# Minibinder substitutions against a lophotrochozoan glutaredoxin domain protein

The starting design was a helical minibinder of 80 residues, and the model could not place it on its target with any confidence. That target was a glutaredoxin domain-containing protein from Lophotrochozoa, possibly represented here by a single domain.

Target sequence: MASAIPFVDYKIKQRKVLLFSKTFSPESSMVKSILSQYSLSDKDYEIVEIEKRQDCVQIENYFQFLCLDDSRAVPQLFIDGHYIGGAKQINLLQKSGELKRILKEAHALD

Starting binder sequence: MRERVEEFRRKLEELARKHPEMKMLKWLIDRRIDKLANNPEALERYLRKLAAEVARSARRFPNMPGFAELLEILKEVLSQ

Here is the predicted structure of the unmutated complex.
Amino acid sequence: MASAIPFVDYKIKQRKVLLFSKTFSPESSMVKSILSQYSLSDKDYEIVEIEKRQDCVQIENYFQFLCLDDSRAVPQLFIDGHYIGGAKQINLLQKSGELKRILKEAHALD
Amino acid sequence: MRERVEEFRRKLEELARKHPEMKMLKWLIDRRIDKLANNPEALERYLRKLAAEVARSARRFPNMPGFAELLEILKEVLSQ
């Protein structure tokens, strides 16, 4: 129960590209499709599915605190320790080409 | 702005020691500042957006004085 905060913190610090997701979420699936267009290596990119975790609600509550935002709980994308946003923001960044630039700056496209 | 940002980071460090629940936010902020260190206009835009977000979080979490204190040091770096 109390492990949700250390778990989220560890994952954000550990991975260059970290996506918090629920497998049944259409918004999460859209973001996975966008990210699949890049050749991200498994060492750099991790998807954390939270819907079956006992601490799922605690993780969602922590996002509201950590992201300084009252938007939907998933998807939430972090790149190189920076909060990028949810599905709407990621789609906008993809369309503008800015998502590719962010991934390059994080050295995730090598 | 560089000296002001260094002072902000020092005060942010002290704030995170006083309010341990703010340590992850400090880490995220510090990483963003590092990324923007050579782009003063982008850094200022980030800090202004952050101040607005922190002000909303201070209202959302009124029992956590760390947000109010963070807002104050953000106002200092932005107003000077």

Nothing was measured in the lab; the structures and the effect of each change were computed. Each variant was made from the current lead, meaning the best design up to that point, and was compared with it. Substitutions always refer to the binder.

## 1. R31F

R31F was predicted to diminish binding. It replaced a long, positively charged side chain in the binder's second helix with an aromatic ring. Neither version had a reliable placement on the target, so contacts could not explain the difference. The starting design remained the lead.

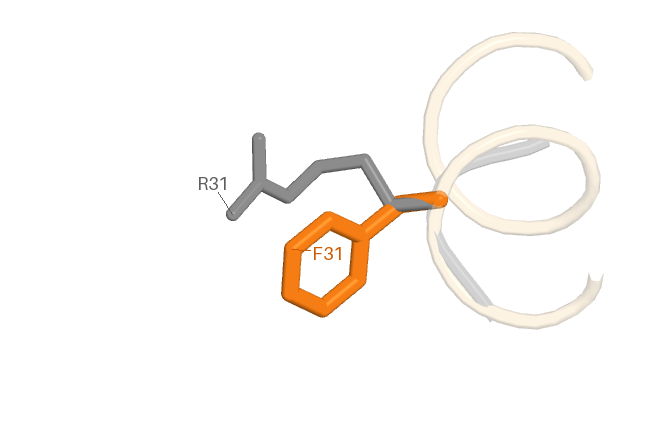
R31F with the old binder overlaid on the new pose, the old side chain in gray and the new in orange, and no target residue (blue in other close-ups) near enough to draw. Dashes in these pictures mark polar contacts in a single prediction; the discussion ignores those that don't recur across predictions.

## 2. R60K

With R60K, the design was less likely to bind, by the model. Lysine preserved the positive charge at this position in helix 3 but offered fewer hydrogen-bond donors than arginine. The docking was again too uncertain to supply a reason, and Arg60 stayed.

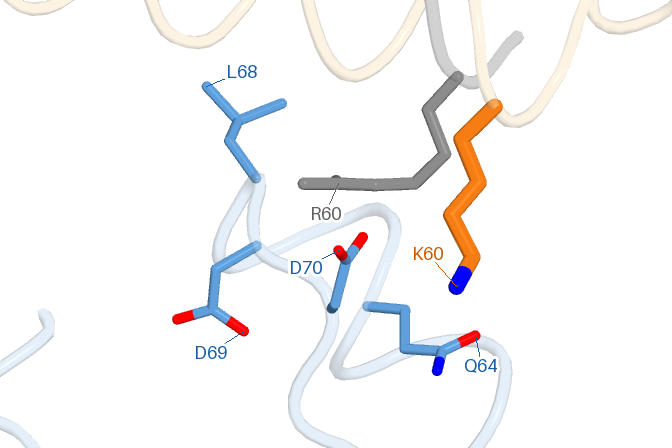
R60K, shown with target Gln64, Leu68, Asp69 and Asp70.

## 3. E53K

Predicted affinity rose with E53K, a charge reversal in helix 3. The binder now took up a well-defined position, with Lys53 resting against target Leu68. Lysine's hydrocarbon stem can cover a leucine, and removing a negative charge may also have eased the approach to a loop carrying target Asp69 and Asp70, although Lys53 formed no salt bridge. This variant became the current lead.

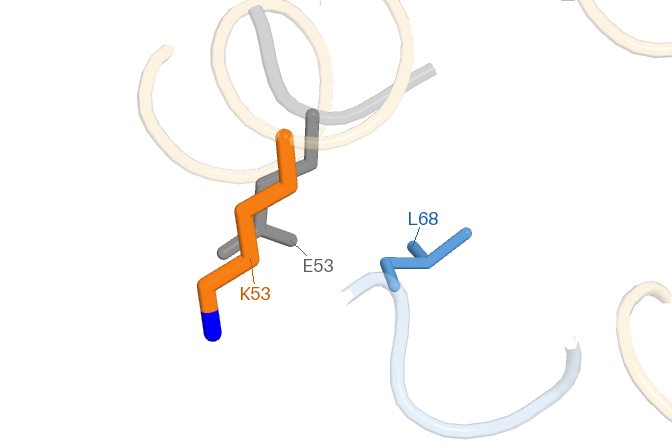
E53K beside target Leu68.

## 4. R31P/F67Y

R31P/F67Y was predicted to bind far more weakly. In the lead, binder Arg31 formed a salt bridge with target Asp80, hydrogen-bonded to its backbone and lay against Gly81 and His82. Binder Phe67, in helix 4, touched target Phe65 and Leu68.

The variant could no longer be placed with confidence. Proline cannot make arginine's polar bonds and tends to disrupt a helix, while tyrosine brings a hydroxyl to a nonpolar contact. Either could have been responsible, and neither was kept.

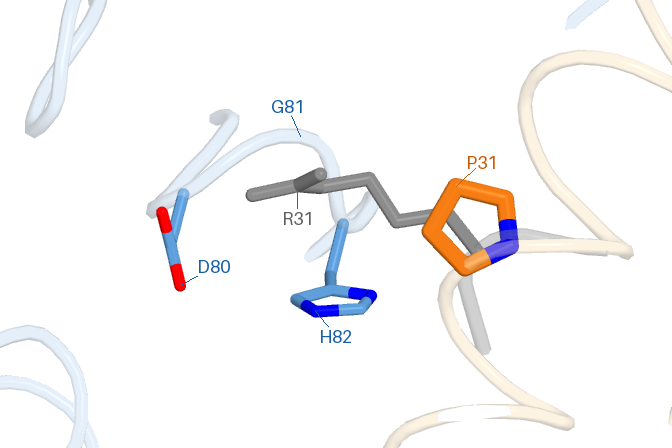
R31P near target Asp80, Gly81 and His82, with the variant overlaid on the earlier design's pose.

## 5. M22F/L25M

M22F/L25M, both in helix 2, produced a large rise in predicted affinity. Binder Phe22 lay against target Phe65, as the methionine had. Binder Leu25 had touched only target Leu68, whereas Met25 extended across Phe65, Leu66 and Leu68. In helix 3, binder Val54 also came into contact with target Leu68.

An aromatic partner for Phe65 and a longer, flexible neighbor plausibly covered this hydrophobic patch more fully. The gain could not be divided between the substitutions, and both were carried forward in the new lead.

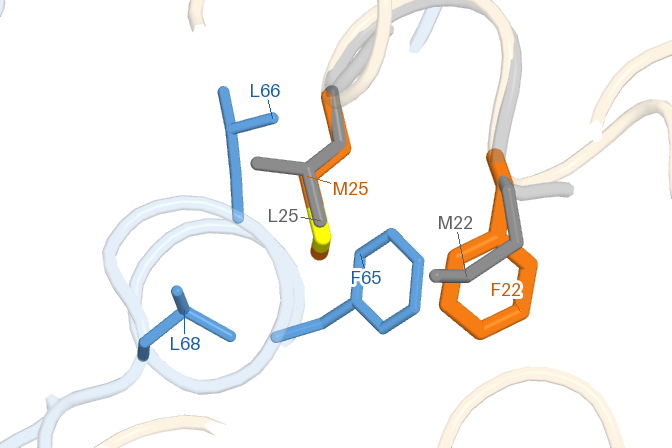
M22F/L25M against target Phe65, Leu66 and Leu68.

## 6. L28M

L28M left predicted binding about the same. In helix 2, Met28 retained the leucine's contact with target Leu66 and also reached Phe78. Around it, binder Met25 lost target Leu66, binder Arg31 shifted from target Gly81 toward Asp80, and binder Lys35 gave up target His82 and gained a salt bridge with Asp80. Binder Arg32 settled against target His82. These gains and losses seemed to cancel, and Leu28 was retained.

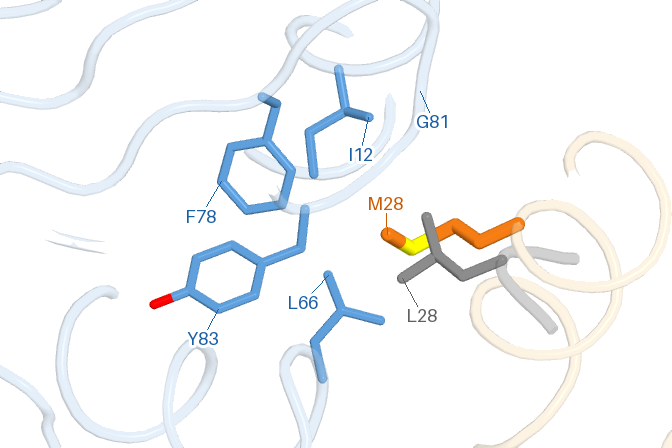
L28M among target Ile12, Leu66, Phe78, Gly81 and Tyr83.

## 7. K35F

K35F made no appreciable difference to predicted affinity. Binder Lys35, in helix 2, had leaned on target His82 and formed a salt bridge with Glu105. Phenylalanine kept the His82 contact without the charge pair, and binder Arg31 added packing against target Asp80. The salt bridge therefore appeared dispensable, or else the new packing made up for it. The lead was unchanged.

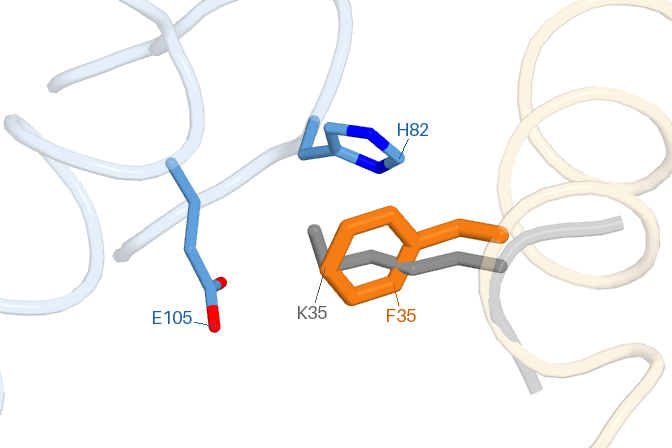
K35F with target His82 and Glu105.

## 8. M24L/S57L

The M24L/S57L variant was much less likely to bind, by the model. In the lead, binder Met24 reached from helix 2 to target Asp9, Ile12, Lys13 and Leu66, while binder Ser57 in helix 3 only grazed target Leu68. With leucine at both positions, the model found no dependable binding arrangement. One substitution shortened a well-connected side chain and the other enlarged a small one, but this variant alone could not separate their effects. It was discarded.

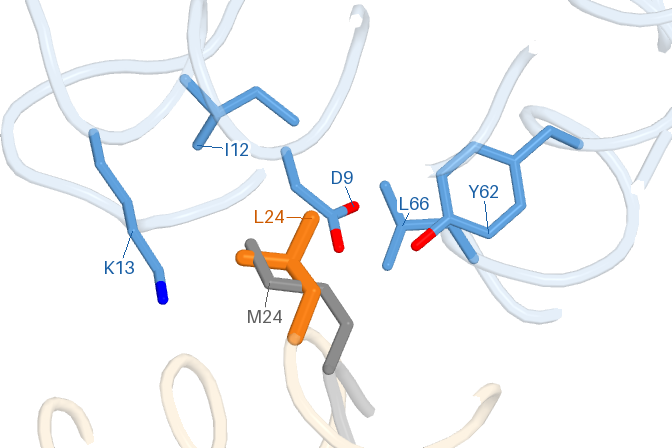
M24L with target Asp9, Ile12, Lys13, Tyr62 and Leu66.

## 9. M24L

On its own, M24L made predicted affinity fall sharply. Binder Leu24 still touched target Asp9 and Leu66 but lost Ile12 and Lys13. Leucine is hydrophobic like methionine, yet it is shorter and branched, so the site apparently depended on shape and reach as well as nonpolar character. Met24 stayed in the lead.

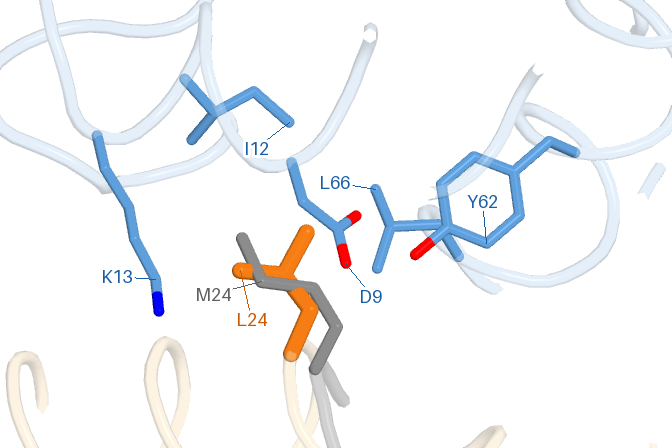
The single substitution M24L, surrounded by target Asp9, Ile12, Lys13, Tyr62 and Leu66.

## 10. M24L/L28M

Combining M24L with L28M was predicted to diminish binding greatly. Binder Leu24 touched target Asp9, Lys13 and Leu66 but again missed Ile12. Binder Met28 moved off target Leu66 and onto Phe78 and Gly81, and binder residues 25, 31, 32 and 35 rearranged much as they had with L28M alone.

Since L28M had been neutral and M24L damaging, the loss most likely came from position 24. A methionine one helical turn away did not compensate, and the pair was dropped.

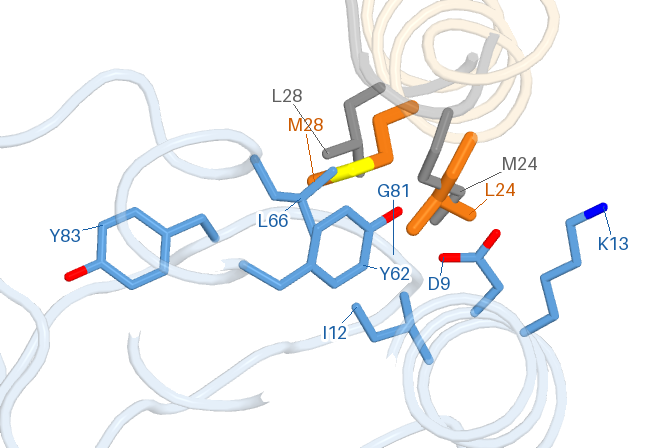
M24L/L28M with target Asp9, Ile12, Lys13, Leu66 and Gly81 among the residues drawn.

## 11. S57L

S57L by itself was predicted to bind much more weakly. Where the serine had just brushed target Leu68, the leucine pressed against Cys67. Binder Met25 and Lys53 also picked up target Cys67, and binder Glu21 met target Phe65. However, binder Met25 and Val54 both lost target Leu68, and binder Met24 lost target Lys13.

The larger side chain seems to have pushed the interface out of its earlier fit, at a cost the new contacts did not repay. Ser57 was kept.

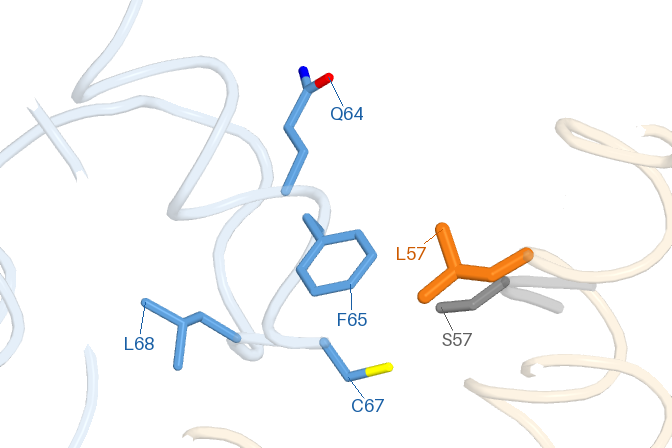
S57L near target Gln64, Phe65, Cys67 and Leu68.

## 12. F22L/R60P

Predicted affinity fell steeply with F22L/R60P. In the lead, binder Phe22 sat against target Phe65. Binder Arg60 touched target Gln64 and Asp70, formed a salt bridge with the latter and hydrogen-bonded to the backbone of Asp69.

The variant had no trustworthy pose. Leucine removed an aromatic pairing, while proline removed a charge suited to the acidic loop and may have distorted helix 3. Their separate costs were unknown, and neither was adopted.

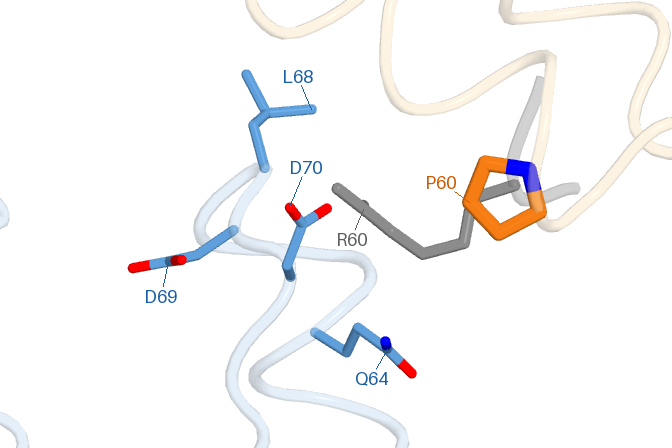
R60P near target Gln64, Leu68, Asp69 and Asp70, with the variant superimposed on the earlier design's pose.

## 13. R32D

R32D was predicted to boost binding. Binder Arg32, in helix 2, had made only glancing contact with target His82, whereas Asp32 formed a hydrogen bond to it. A carboxylate is a good acceptor for a histidine ring's NH, and this specific bond probably accounted for the gain. The variant became the current lead.

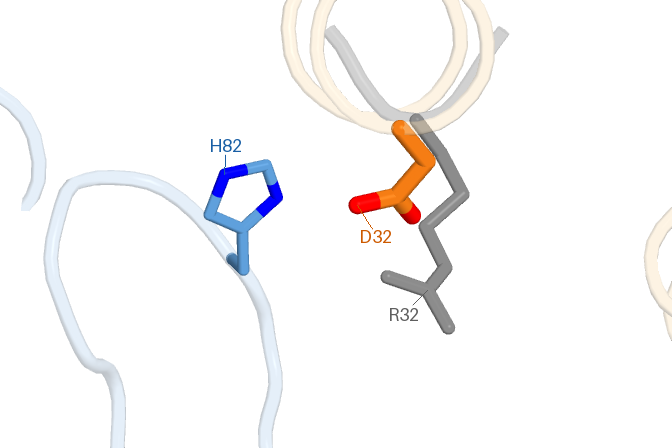
R32D next to target His82.

## 14. D32Y

With D32Y, the binder was predicted to bind more weakly. Tyrosine lay against target His82 but did not reproduce the aspartate's hydrogen bond. Taken with the arginine result, this suggested that a well-placed acceptor mattered more at position 32 than a large side chain near the ring. Asp32 remained.

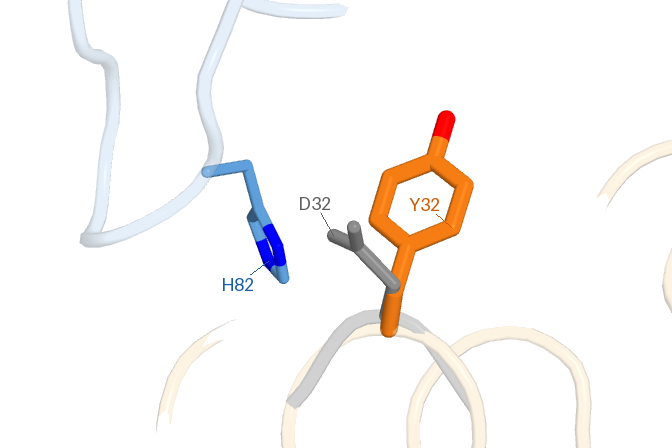
D32Y next to target His82.

## 15. M25L/R31M

M25L/R31M was less likely to bind than the lead, by the model. Restoring binder Leu25 preserved the contact with target Leu68 but gave up Phe65 and Leu66. Binder Met31 only skimmed target Asp80, Gly81 and His82, without arginine's salt bridge or backbone hydrogen bond. Elsewhere, binder Val54 lost target Leu68, and binder Arg60 gained packing on target Asp69.

Both hydrophobic coverage and polar bonding were reduced, so the decline could not be pinned on either substitution. The lead stood.

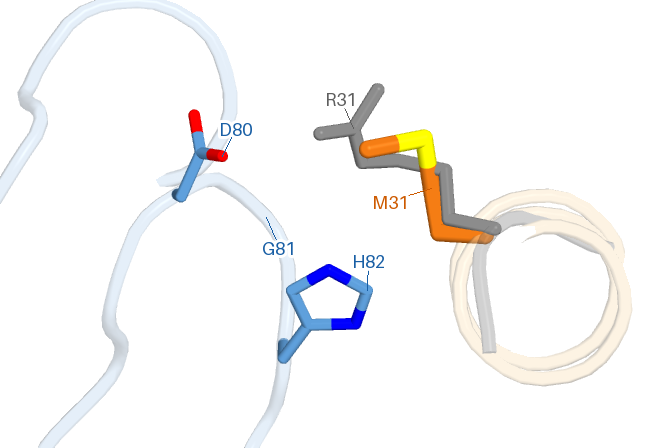
R31M with target Asp80, Gly81 and His82.

## 16. M24K/W27M

M24K/W27M caused a large fall in predicted affinity. In the lead, binder Met24 nestled among target Asp9, Ile12, Lys13 and Leu66, and binder Trp27, also in helix 2, rested on target Lys13 and Gly81. The variant's placement was too uncertain to interpret. A charge in the partly nonpolar site at position 24 and the loss of tryptophan's broad ring were both plausible causes. Neither substitution was carried forward.

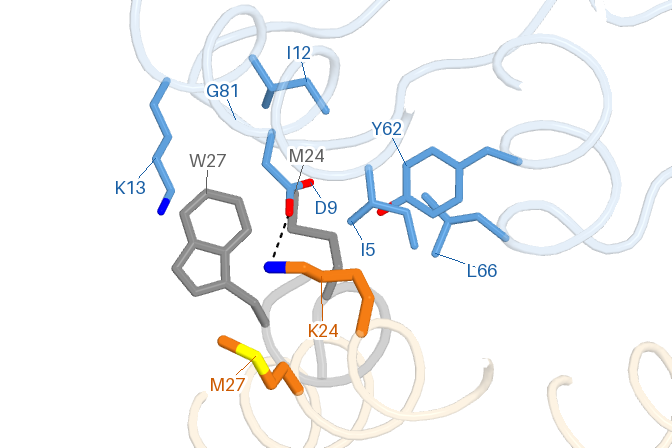
M24K/W27M with target residues including Asp9, Ile12, Lys13, Leu66 and Gly81.

## 17. R31K

Predicted binding held roughly steady with R31K. Binder Lys31 kept the hydrogen bond to the backbone of target Asp80 and the contact with Gly81. It also touched His82, but made no salt bridge with Asp80. This suggested that the salt bridge was not essential when a long donor still reached the backbone. With no gain, Arg31 stayed.

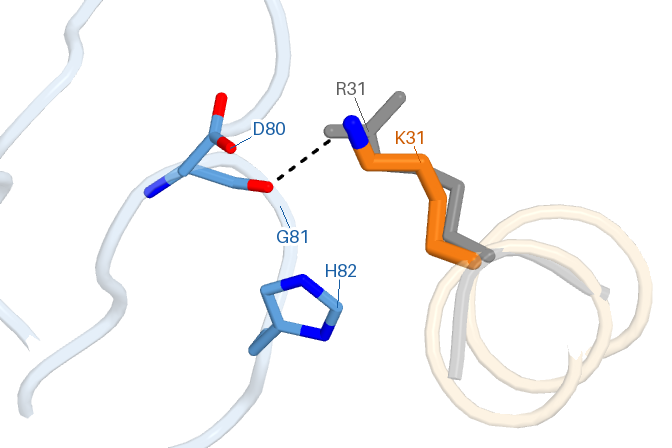
R31K beside target Asp80, Gly81 and His82.

## 18. F22M/K35R

The F22M/K35R variant was far less likely to bind, by the model. In the lead, binder Phe22 met target Phe65, and binder Lys35 contacted target His82 and Glu105. After the substitutions, the model could not settle on a bound position.

Arginine preserved the charge at a position that had tolerated even phenylalanine, which made the loss of the ring at position 22 the likelier cause. Neither substitution was tested alone, however, so this remained an inference. The lead was retained.

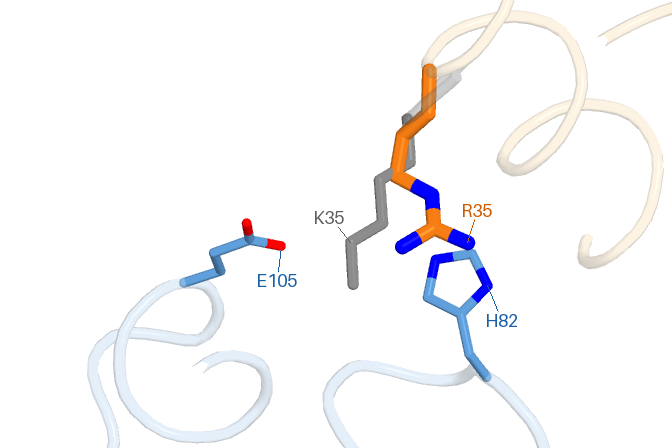
K35R with target His82 and Glu105.

## 19. M24K/R31K

M24K/R31K was predicted to bind far more weakly. Binder Lys24 touched target Asp9, Ile12 and Leu66 and hydrogen-bonded to the Asp9 backbone, but its positive charge sat close to that of target Lys13. Binder Lys31 touched target Gly81 and His82 with no polar bond to Asp80, and binder Trp27 gained contact with target Ile12.

R31K alone had been neutral, which pointed to Lys24, perhaps through repulsion and the cost of burying a charge. The lost Asp80 bonds may have contributed. The variant was not kept.

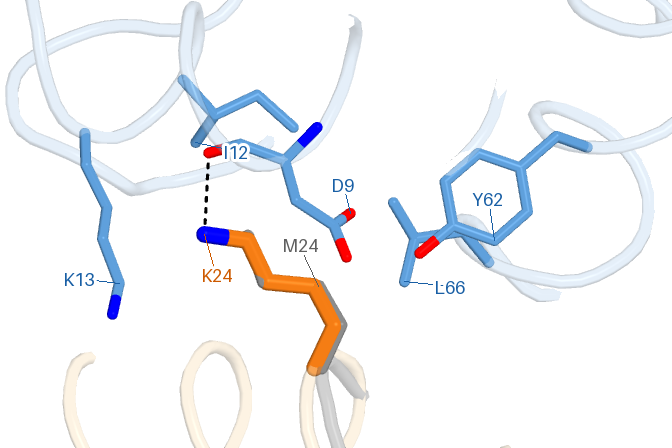
M24K among target Asp9, Ile12, Lys13, Tyr62 and Leu66.

## The final design and what the target favors

The best design overall was variant 13, which carried M22F/L25M/R32D/E53K. It had a confidently modelled interface and was predicted to bind far more tightly than the starting design.

Final binder sequence: MRERVEEFRRKLEELARKHPEFKMMKWLIDRDIDKLANNPEALERYLRKLAAKVARSARRFPNMPGFAELLEILKEVLSQ

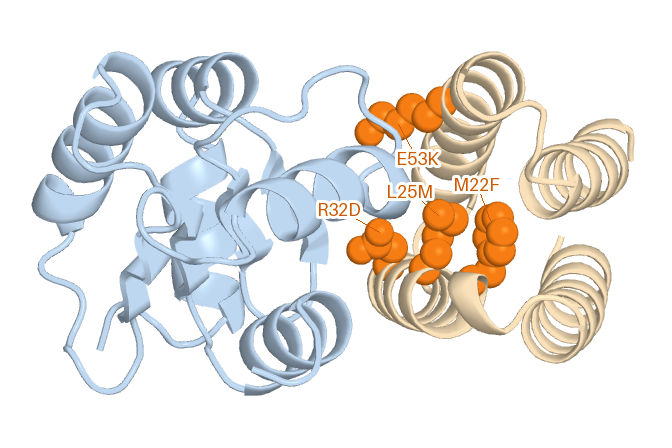
The whole final complex, with the target in pale blue, the binder in pale orange and the side chains that differ from the start as orange spheres.

The predictions favored broad coverage of the target's hydrophobic patch at Phe65, Leu66 and Leu68. Binder Phe22 and Met25, introduced together, suited it with an aromatic ring and a long, flexible side chain. Binder Leu28, Lys53, Val54, Phe61, Met64 and Phe67 completed the cover, with lysine preferred to glutamate at position 53. Next to the patch, the model favored methionine at binder position 24, reaching target Asp9, Ile12, Lys13 and Leu66, while binder Trp27 lay on target Lys13 and Gly81.

At the polar edges, the predictions favored a long hydrogen-bond donor, arginine or lysine, at binder position 31 for the target Asp80 backbone, and aspartate at position 32 for target His82. Binder Arg60 paired with target Asp70. Positions 28 and 35 were more forgiving, accepting methionine and phenylalanine respectively.

The clearest things to avoid, by the model, were leucine or lysine at position 24, a bulky leucine in place of Ser57, and tyrosine or arginine in place of Asp32. Variants that put proline in a helix or removed Phe22 or Trp27 also had much lower predicted affinity, although each of those changes was only tested alongside another.